How does a nanobody grip a surface where carboxylates sit right beside hydrophobic side chains? That is the problem posed by this site on an acyl carrier protein from Actinomycetes: its leucines and its tyrosine gain from being covered, while its acidic residues are costly to take out of water. The structures and binding outcomes described here all come from prediction, and none has been measured.

The target sequence is: MPPSEAVEPAPAAQANNEGDDVVDRPTARAIRSDLQSDLARVLYCDETDLSDDATFVELGLDSILGLEFLASINARYGIRENIDAVYEHPTLAQLTQYLAQRVSAQAGDR

The starting nanobody is: QVQLQESGGGLVQPGGSLRLSCAASGLTFSINTMGWFRQAPGKEREFVAMIRRLSGRIDYADSVKGRFTISRDNGKNTVYLQMDSLKPEDTAVYYCAAASRVVRSDYFGSLANSWGQGTQVTVSS

Predicted structure:
């Protein structure tokens, strides 16, 4: 995943030569990893405890911790979602999909 | 609002076995981690084992791996600790604990919401 360790430049299919062209537009995979890390920090758990399909409520995320999780998301991606984003997309898989679309739309808007 | 009741402690010779039980009652839907701690006289309470509700993943303290087995009874909100090959250093009060969150083992003691009253295990040499 990480990138591109791949690189001999010839087929530059990974021709992101400035190396940072996606700084403002993270991929779904990167978003998923970020969310897992942030949620594990908020819950004080191992990332391996966090399945894609468990709901945040099932994992023990209460309203106070949910606001902390939301704040980390908003700060990381420069967006202003309210808590409904977490409740309407209540698993890591669903929230990742939503945020990938949300963050891409914001970047395209500028 | 979760109450925990341990049972199964007692006196046993070195090399023997005991099985502890911990029954949870009350708002048991909120439990995401259950497990066991122990405290010997004059020592700090220490983690023994835990099991997570959703994933089923288990952690043990290094001192008990291979000798102790934690398990959980489906639908009855009871966890068990099978203790085999007991040693005098296993002598302690054993406490059941539950947390509303999925937690790492090193945070379980500080984040547990409910504790049992403890059951004495004595391994006499």

Numbering runs sequentially along each chain and follows no antibody scheme. The target offers Tyr44, Cys45 and Asp46 in a loop, with Leu43, Thr48, Asp49, Glu58, Leu59 and Leu65 in helices. At the outset, the binder's CDR1 reaches Glu58, CDR2 faces the two aspartates, and CDR3 runs along the loop. Each mutant is compared with the parent sequence, meaning the best design so far.

The first mutant changes binder Arg57 to Lys and Val102 to Tyr. Arg57, in CDR2, forms salt bridges with target Asp46 and Asp49, while Val102, in CDR3, rests against target Cys45, Asp49 and Leu59 and shares a backbone hydrogen bond with that leucine. What follows for predicted binding is impairment. The nanobody has no reliable placement, and the effects of the two mutations cannot be separated.

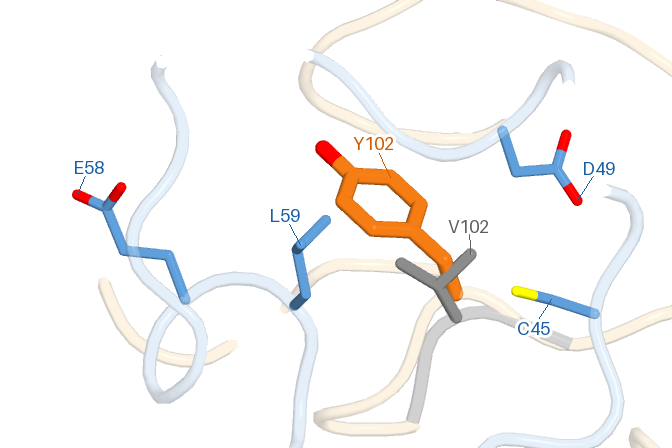
Binder Val102 to Tyr, with the old side chain gray, the new one orange, and target Cys45, Asp49, Glu58 and Leu59 blue. Only one of the repeated predictions is pictured each time, with dashes for its possible hydrogen bonds; some don't hold up in repeat predictions, and the text doesn't count them.

Next come Asn32 to Asp and Arg52 to Phe. In CDR1, Asn32 hydrogen-bonds to the backbone of target Glu58 and touches Leu59; in CDR2, Arg52 pairs with both target aspartates. Given these mutations, the model expects diminished binding. It cannot settle on a pose, but removing a positive charge and adding a negative one plausibly suits an acidic site poorly.

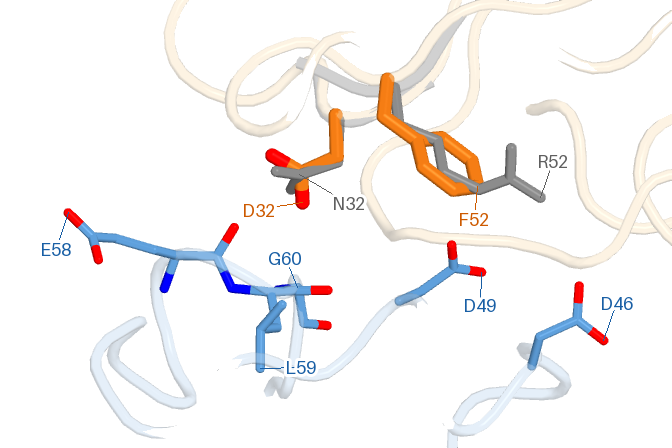
Arg52 to Phe and Asn32 to Asp, laid onto the earlier design's pose, near target Asp46, Asp49, Glu58 and Leu59.

Arg104 to His alters a CDR3 residue that lies against target Cys45 and Asp46 and bonds backbone to backbone with Tyr44. The predicted verdict is a loss. The geometry becomes uncertain. Since histidine could make the same backbone bond, I suspect that arginine's reach or charge matters here.

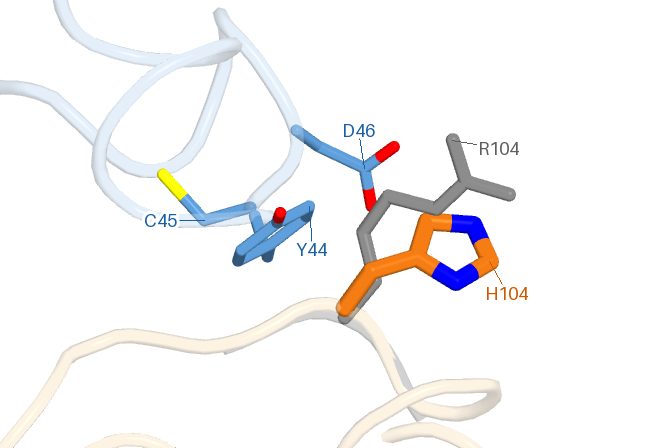
Arg104 to His, beside target Tyr44, Cys45 and Asp46.

The binder is then changed by Val102 to Ala, trimming the side chain that sits on target Cys45, Asp49 and Leu59. A large enhancement of predicted binding follows, and this becomes the parent sequence. Alanine only grazes the target, and its backbone bond to Leu59 is absent. However, binder Ser55 now packs against and hydrogen-bonds to target Asp49, and binder Arg57 settles onto Asp46. The branched valine may have been keeping CDR2 from seating closely.

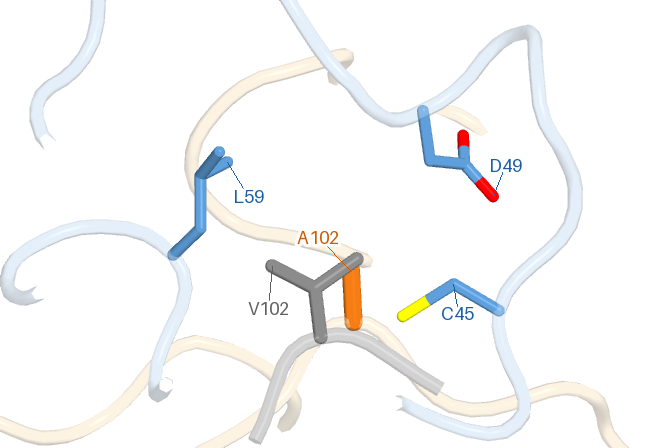
Val102 to Ala, with target Cys45, Asp49 and Leu59.

Leu54 to Arg puts a charge on a CDR2 position that just brushes target Ala54, Glu58 and Leu59. The model expects greatly diminished binding. It offers no dependable complex to explain why, but an acidic neighbour is evidently no guarantee that an arginine will help.

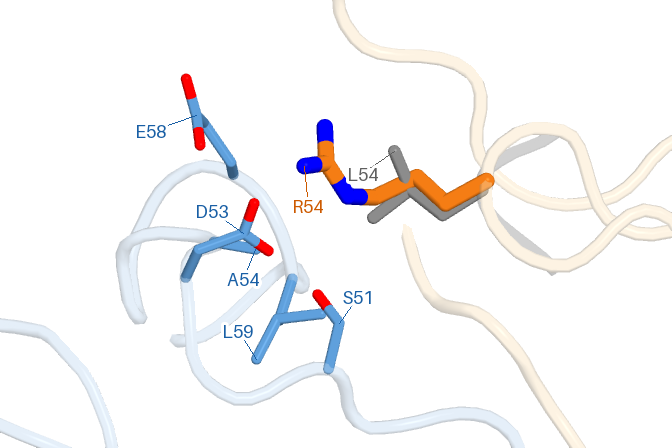
Binder Leu54 to Arg, near target Asp53, Ala54, Glu58 and Leu59.

Ser100 to Asn enlarges a CDR3 residue in glancing contact with target Leu59 and Gly60. The computed verdict is neutral, so the parent sequence stays. Asparagine remains just as peripheral. Binder Ala102 gains packing on target Asp49 while binder Arg101 loses it on Gly60 and Leu65, changes that may offset each other.

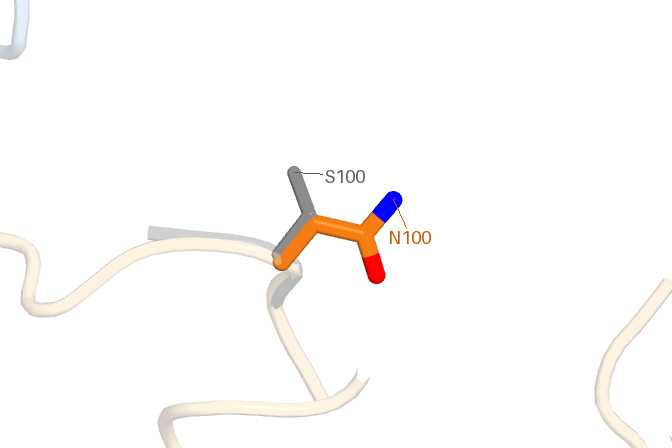
Ser100 to Asn, with no target residue close enough to draw.

Asn32 to Asp now comes alone, replacing the amide that bonds to the backbone of target Glu58. There is essentially no net effect on predicted binding, and the mutation is not kept. Aspartate makes no lasting contact and binder Arg101 leaves target Leu65, but binder Arg52 gains a salt bridge to Asp46, and binder Arg57 packs against and hydrogen-bonds to Thr48. This casts suspicion on Arg52 to Phe in the earlier pair, although the parent sequence was different then.

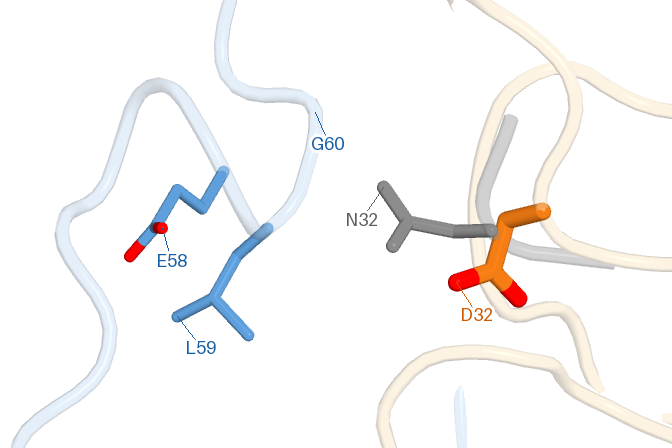
Asn32 to Asp, beside target Glu58, Leu59 and Gly60.

Leu54 to Tyr places an aromatic ring where the binder's leucine skims target Ala54, Glu58 and Leu59. Given this mutation, binding is expected to be much weaker. No trustworthy pose emerges. Tyrosine and arginine are both larger and more polar than leucine, so this position may have little tolerance for bulk or polarity.

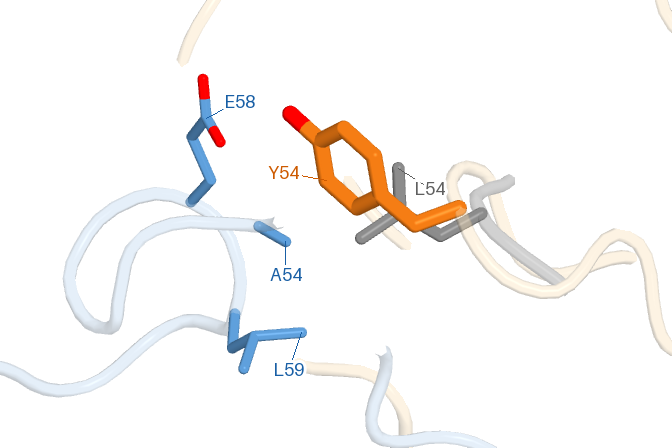
Binder Leu54 to Tyr, with target Ala54, Glu58 and Leu59.

The next mutant combines Ala102 to Val with Gly109 to Glu, both in CDR3. The alanine lightly touches the target loop, Asp49 and Leu59; the glycine has no stable contact. The predicted verdict is a large loss. Valine recovers its old contacts and Glu109 finds none, while binder Ser55 loses target Asp49. Binder Arg52 regains target Asp46, but binder Asp59 also comes close to that like charge. This return to the starting arrangement suggests valine is responsible, without isolating it.

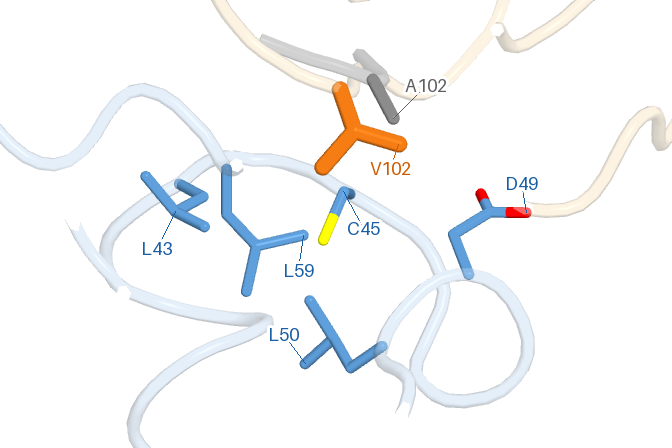
Ala102 to Val, among target Leu43, Cys45, Asp49, Leu50 and Leu59.

Tyr107 to Gly removes a CDR3 ring that lies against target Tyr44. What follows is enhanced predicted binding, and the mutant becomes the parent sequence. Glycine scarcely reaches Tyr44, but binder Asp106 now hydrogen-bonds to it. Binder Arg104 gains a salt bridge with target Asp46, and binder Arg101 bonds to the backbone of Leu43. Extra room or backbone freedom probably lets CDR3 bring these polar groups into position.

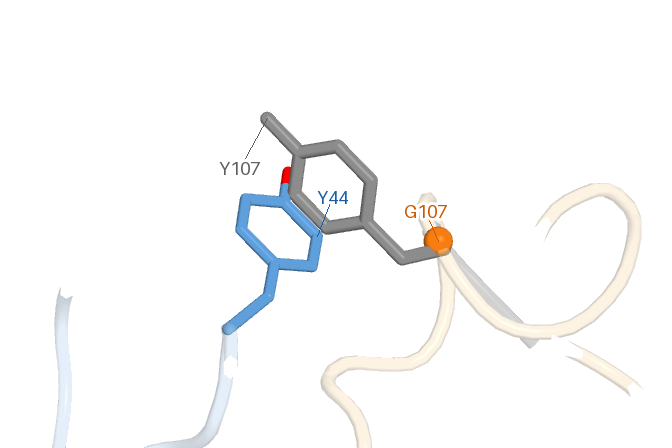
Tyr107 to Gly, next to target Tyr44.

Asn32 to Val and Arg52 to Thr together replace the binder's hydrogen-bond partner for the target Glu58 backbone and one of its salt-bridge partners for Asp49. The model expects sharply diminished binding. Both new residues make only faint contact with those sites. Binder Leu54 gains packing on target Leu59, as does binder Ala102 on Cys45, apparently too little to repay the lost polar bonds.

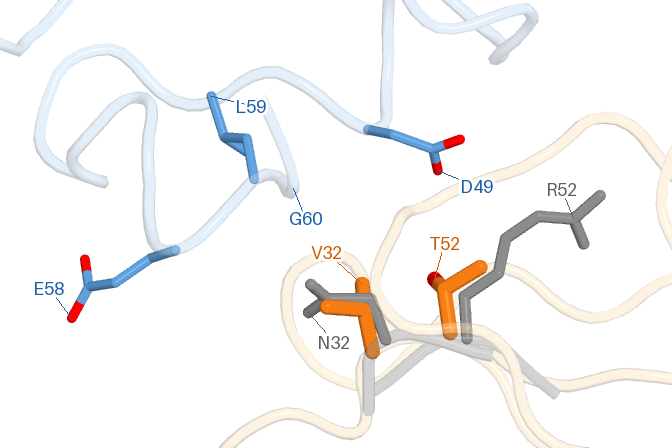
Asn32 to Val and Arg52 to Thr, with target Asp49, Glu58, Leu59 and Gly60.

Arg52 to Ser changes only the residue paired with target Asp49. The computed verdict is a heavy loss. Serine hardly reaches the aspartate, and binder Arg57 and Arg104 both lose their salt bridges to target Asp46. Arg52 seems to steady the whole charged network.

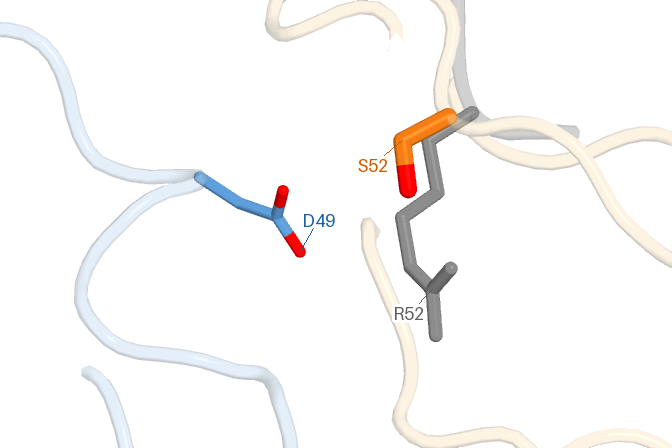
Arg52 to Ser, facing target Asp49.

With Arg57 to Trp, an indole replaces the side chain that lies on target Asp46 and bridges both aspartates. Severe impairment of predicted binding follows. The complex cannot be modelled with confidence, presumably because a bulky neutral ring is a poor partner for two carboxylates.

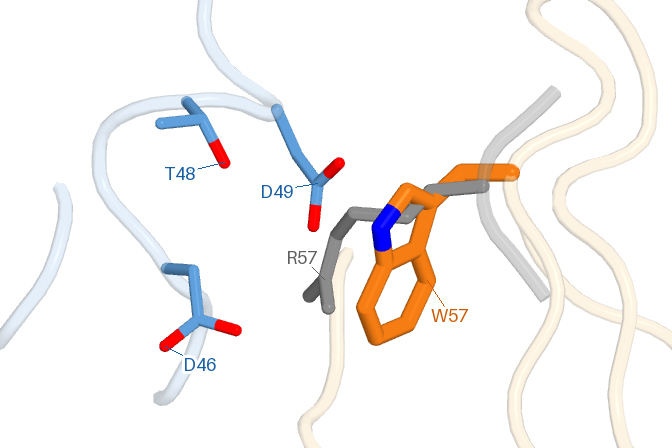
Arg57 to Trp, laid onto the earlier design's pose, with target Asp46, Thr48 and Asp49.

Arg52 to Lys exchanges the guanidinium paired with target Asp49 for an amine. Given this mutation, the model expects weaker binding. Lysine actually bridges both aspartates and packs against Asp49, but binder Arg57 loses its packing on target Asp46, and binder Arg101 its bond to Leu43. Charge alone appears insufficient, and arginine's shape may help position the rest of the interface.

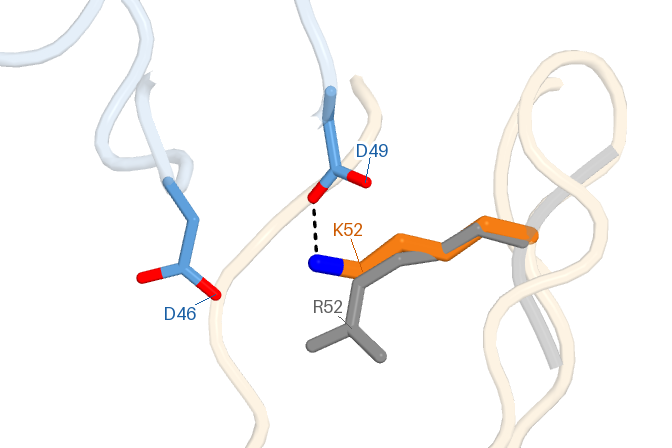
Arg52 to Lys, with target Asp46 and Asp49.

Arg57 to Gln puts a neutral amide in place of the group bridging target Asp46 and Asp49. The predicted verdict is a large loss. No convincing pose is found; as with tryptophan, the missing charge is a likely cause.

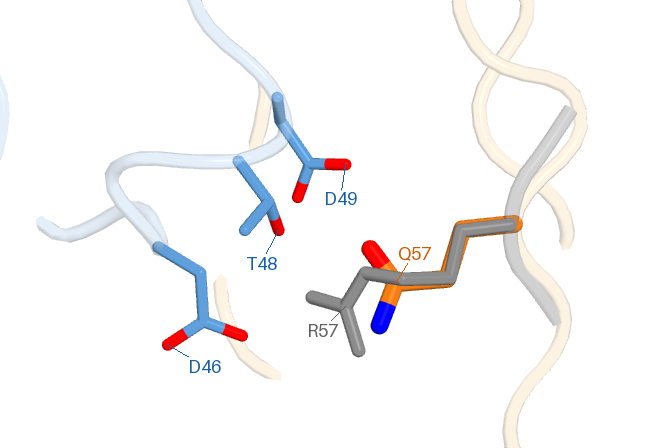
Arg57 to Gln, laid onto the earlier design's pose, near target Asp46, Thr48 and Asp49.

The binder is next changed by Phe29 to Ser in CDR1 and Gly109 to Glu in CDR3, neither position being in steady contact with the target. Predicted binding is enhanced, and both mutations enter the parent sequence. The new residues make no steady contact either, so the interface does not explain the gain, and neither can be credited alone.

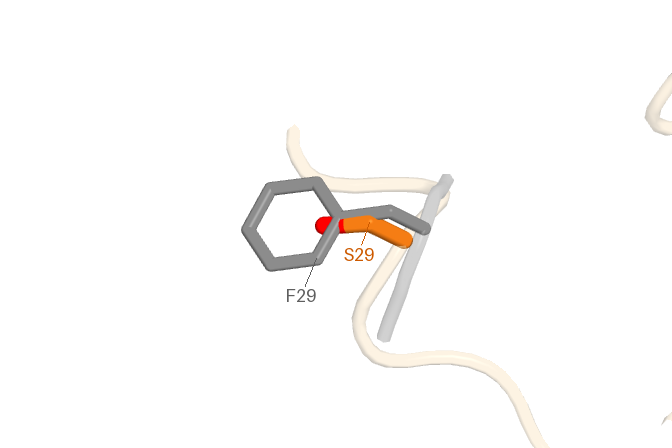
Phe29 to Ser, with no target residue near enough to draw.

On this parent sequence, Arg57 to Gln again replaces the residue that rests on target Asp46 and pairs with both aspartates. The model expects greatly diminished binding. This time there are contacts to inspect: glutamine hydrogen-bonds to target Thr48, the salt bridges from this position are gone, and binder Arg101 loses its bond to Leu43. A neutral hydrogen bond seems a poor substitute for the ion pairs.

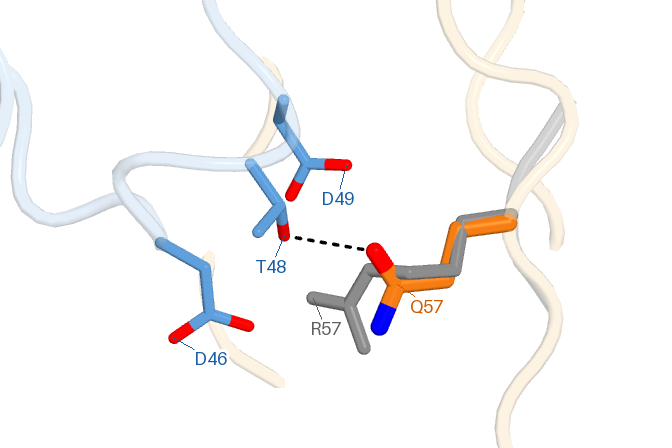
Arg57 to Gln, beside target Asp46, Thr48 and Asp49.

The best design overall carries Phe29 to Ser, Val102 to Ala, Tyr107 to Gly and Gly109 to Glu. Its interface is confidently modelled, and it is predicted to bind far better than the starting nanobody.

Its sequence is: QVQLQESGGGLVQPGGSLRLSCAASGLTSSINTMGWFRQAPGKEREFVAMIRRLSGRIDYADSVKGRFTISRDNGKNTVYLQMDSLKPEDTAVYYCAAASRAVRSDGFESLANSWGQGTQVTVSS

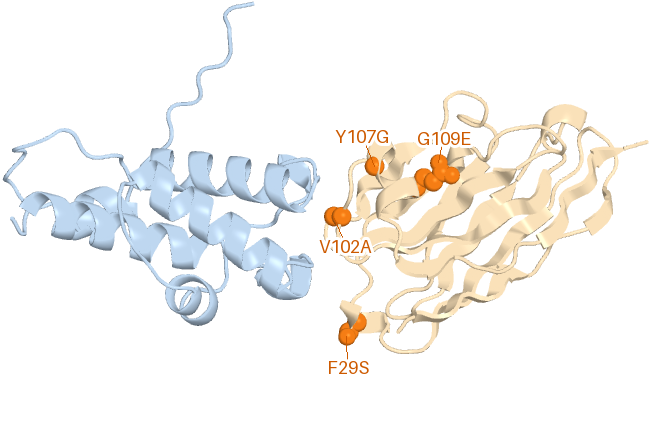
The whole final complex, with the target pale blue, the binder pale orange and side chains that differ from the start as orange spheres.

What the predictions favor, above all, is a set of arginines around the target's aspartates: binder Arg52 on Asp49, Arg104 on Asp46 and Arg57 spanning both, with the small, polar Ser55 adding a hydrogen bond to Asp49. Target Tyr44 is held by the binder's Arg104 backbone, a hydrogen bond from Asp106 and hydrophobic packing from Leu111. Binder Arg101 covers target Leu43 and Leu65, whereas the bond from binder Asn32 to Glu58 appears more negotiable.

The predictions also favor small residues at binder positions 102 and 107, where giving up direct packing seems to let other residues engage. They support keeping Ser29 and Glu109 as a pair, for reasons that remain unclear. They argue against putting a larger, more polar residue at binder position 54, restoring bulk at 102, or replacing the arginines that face the aspartates, even with lysine at 52.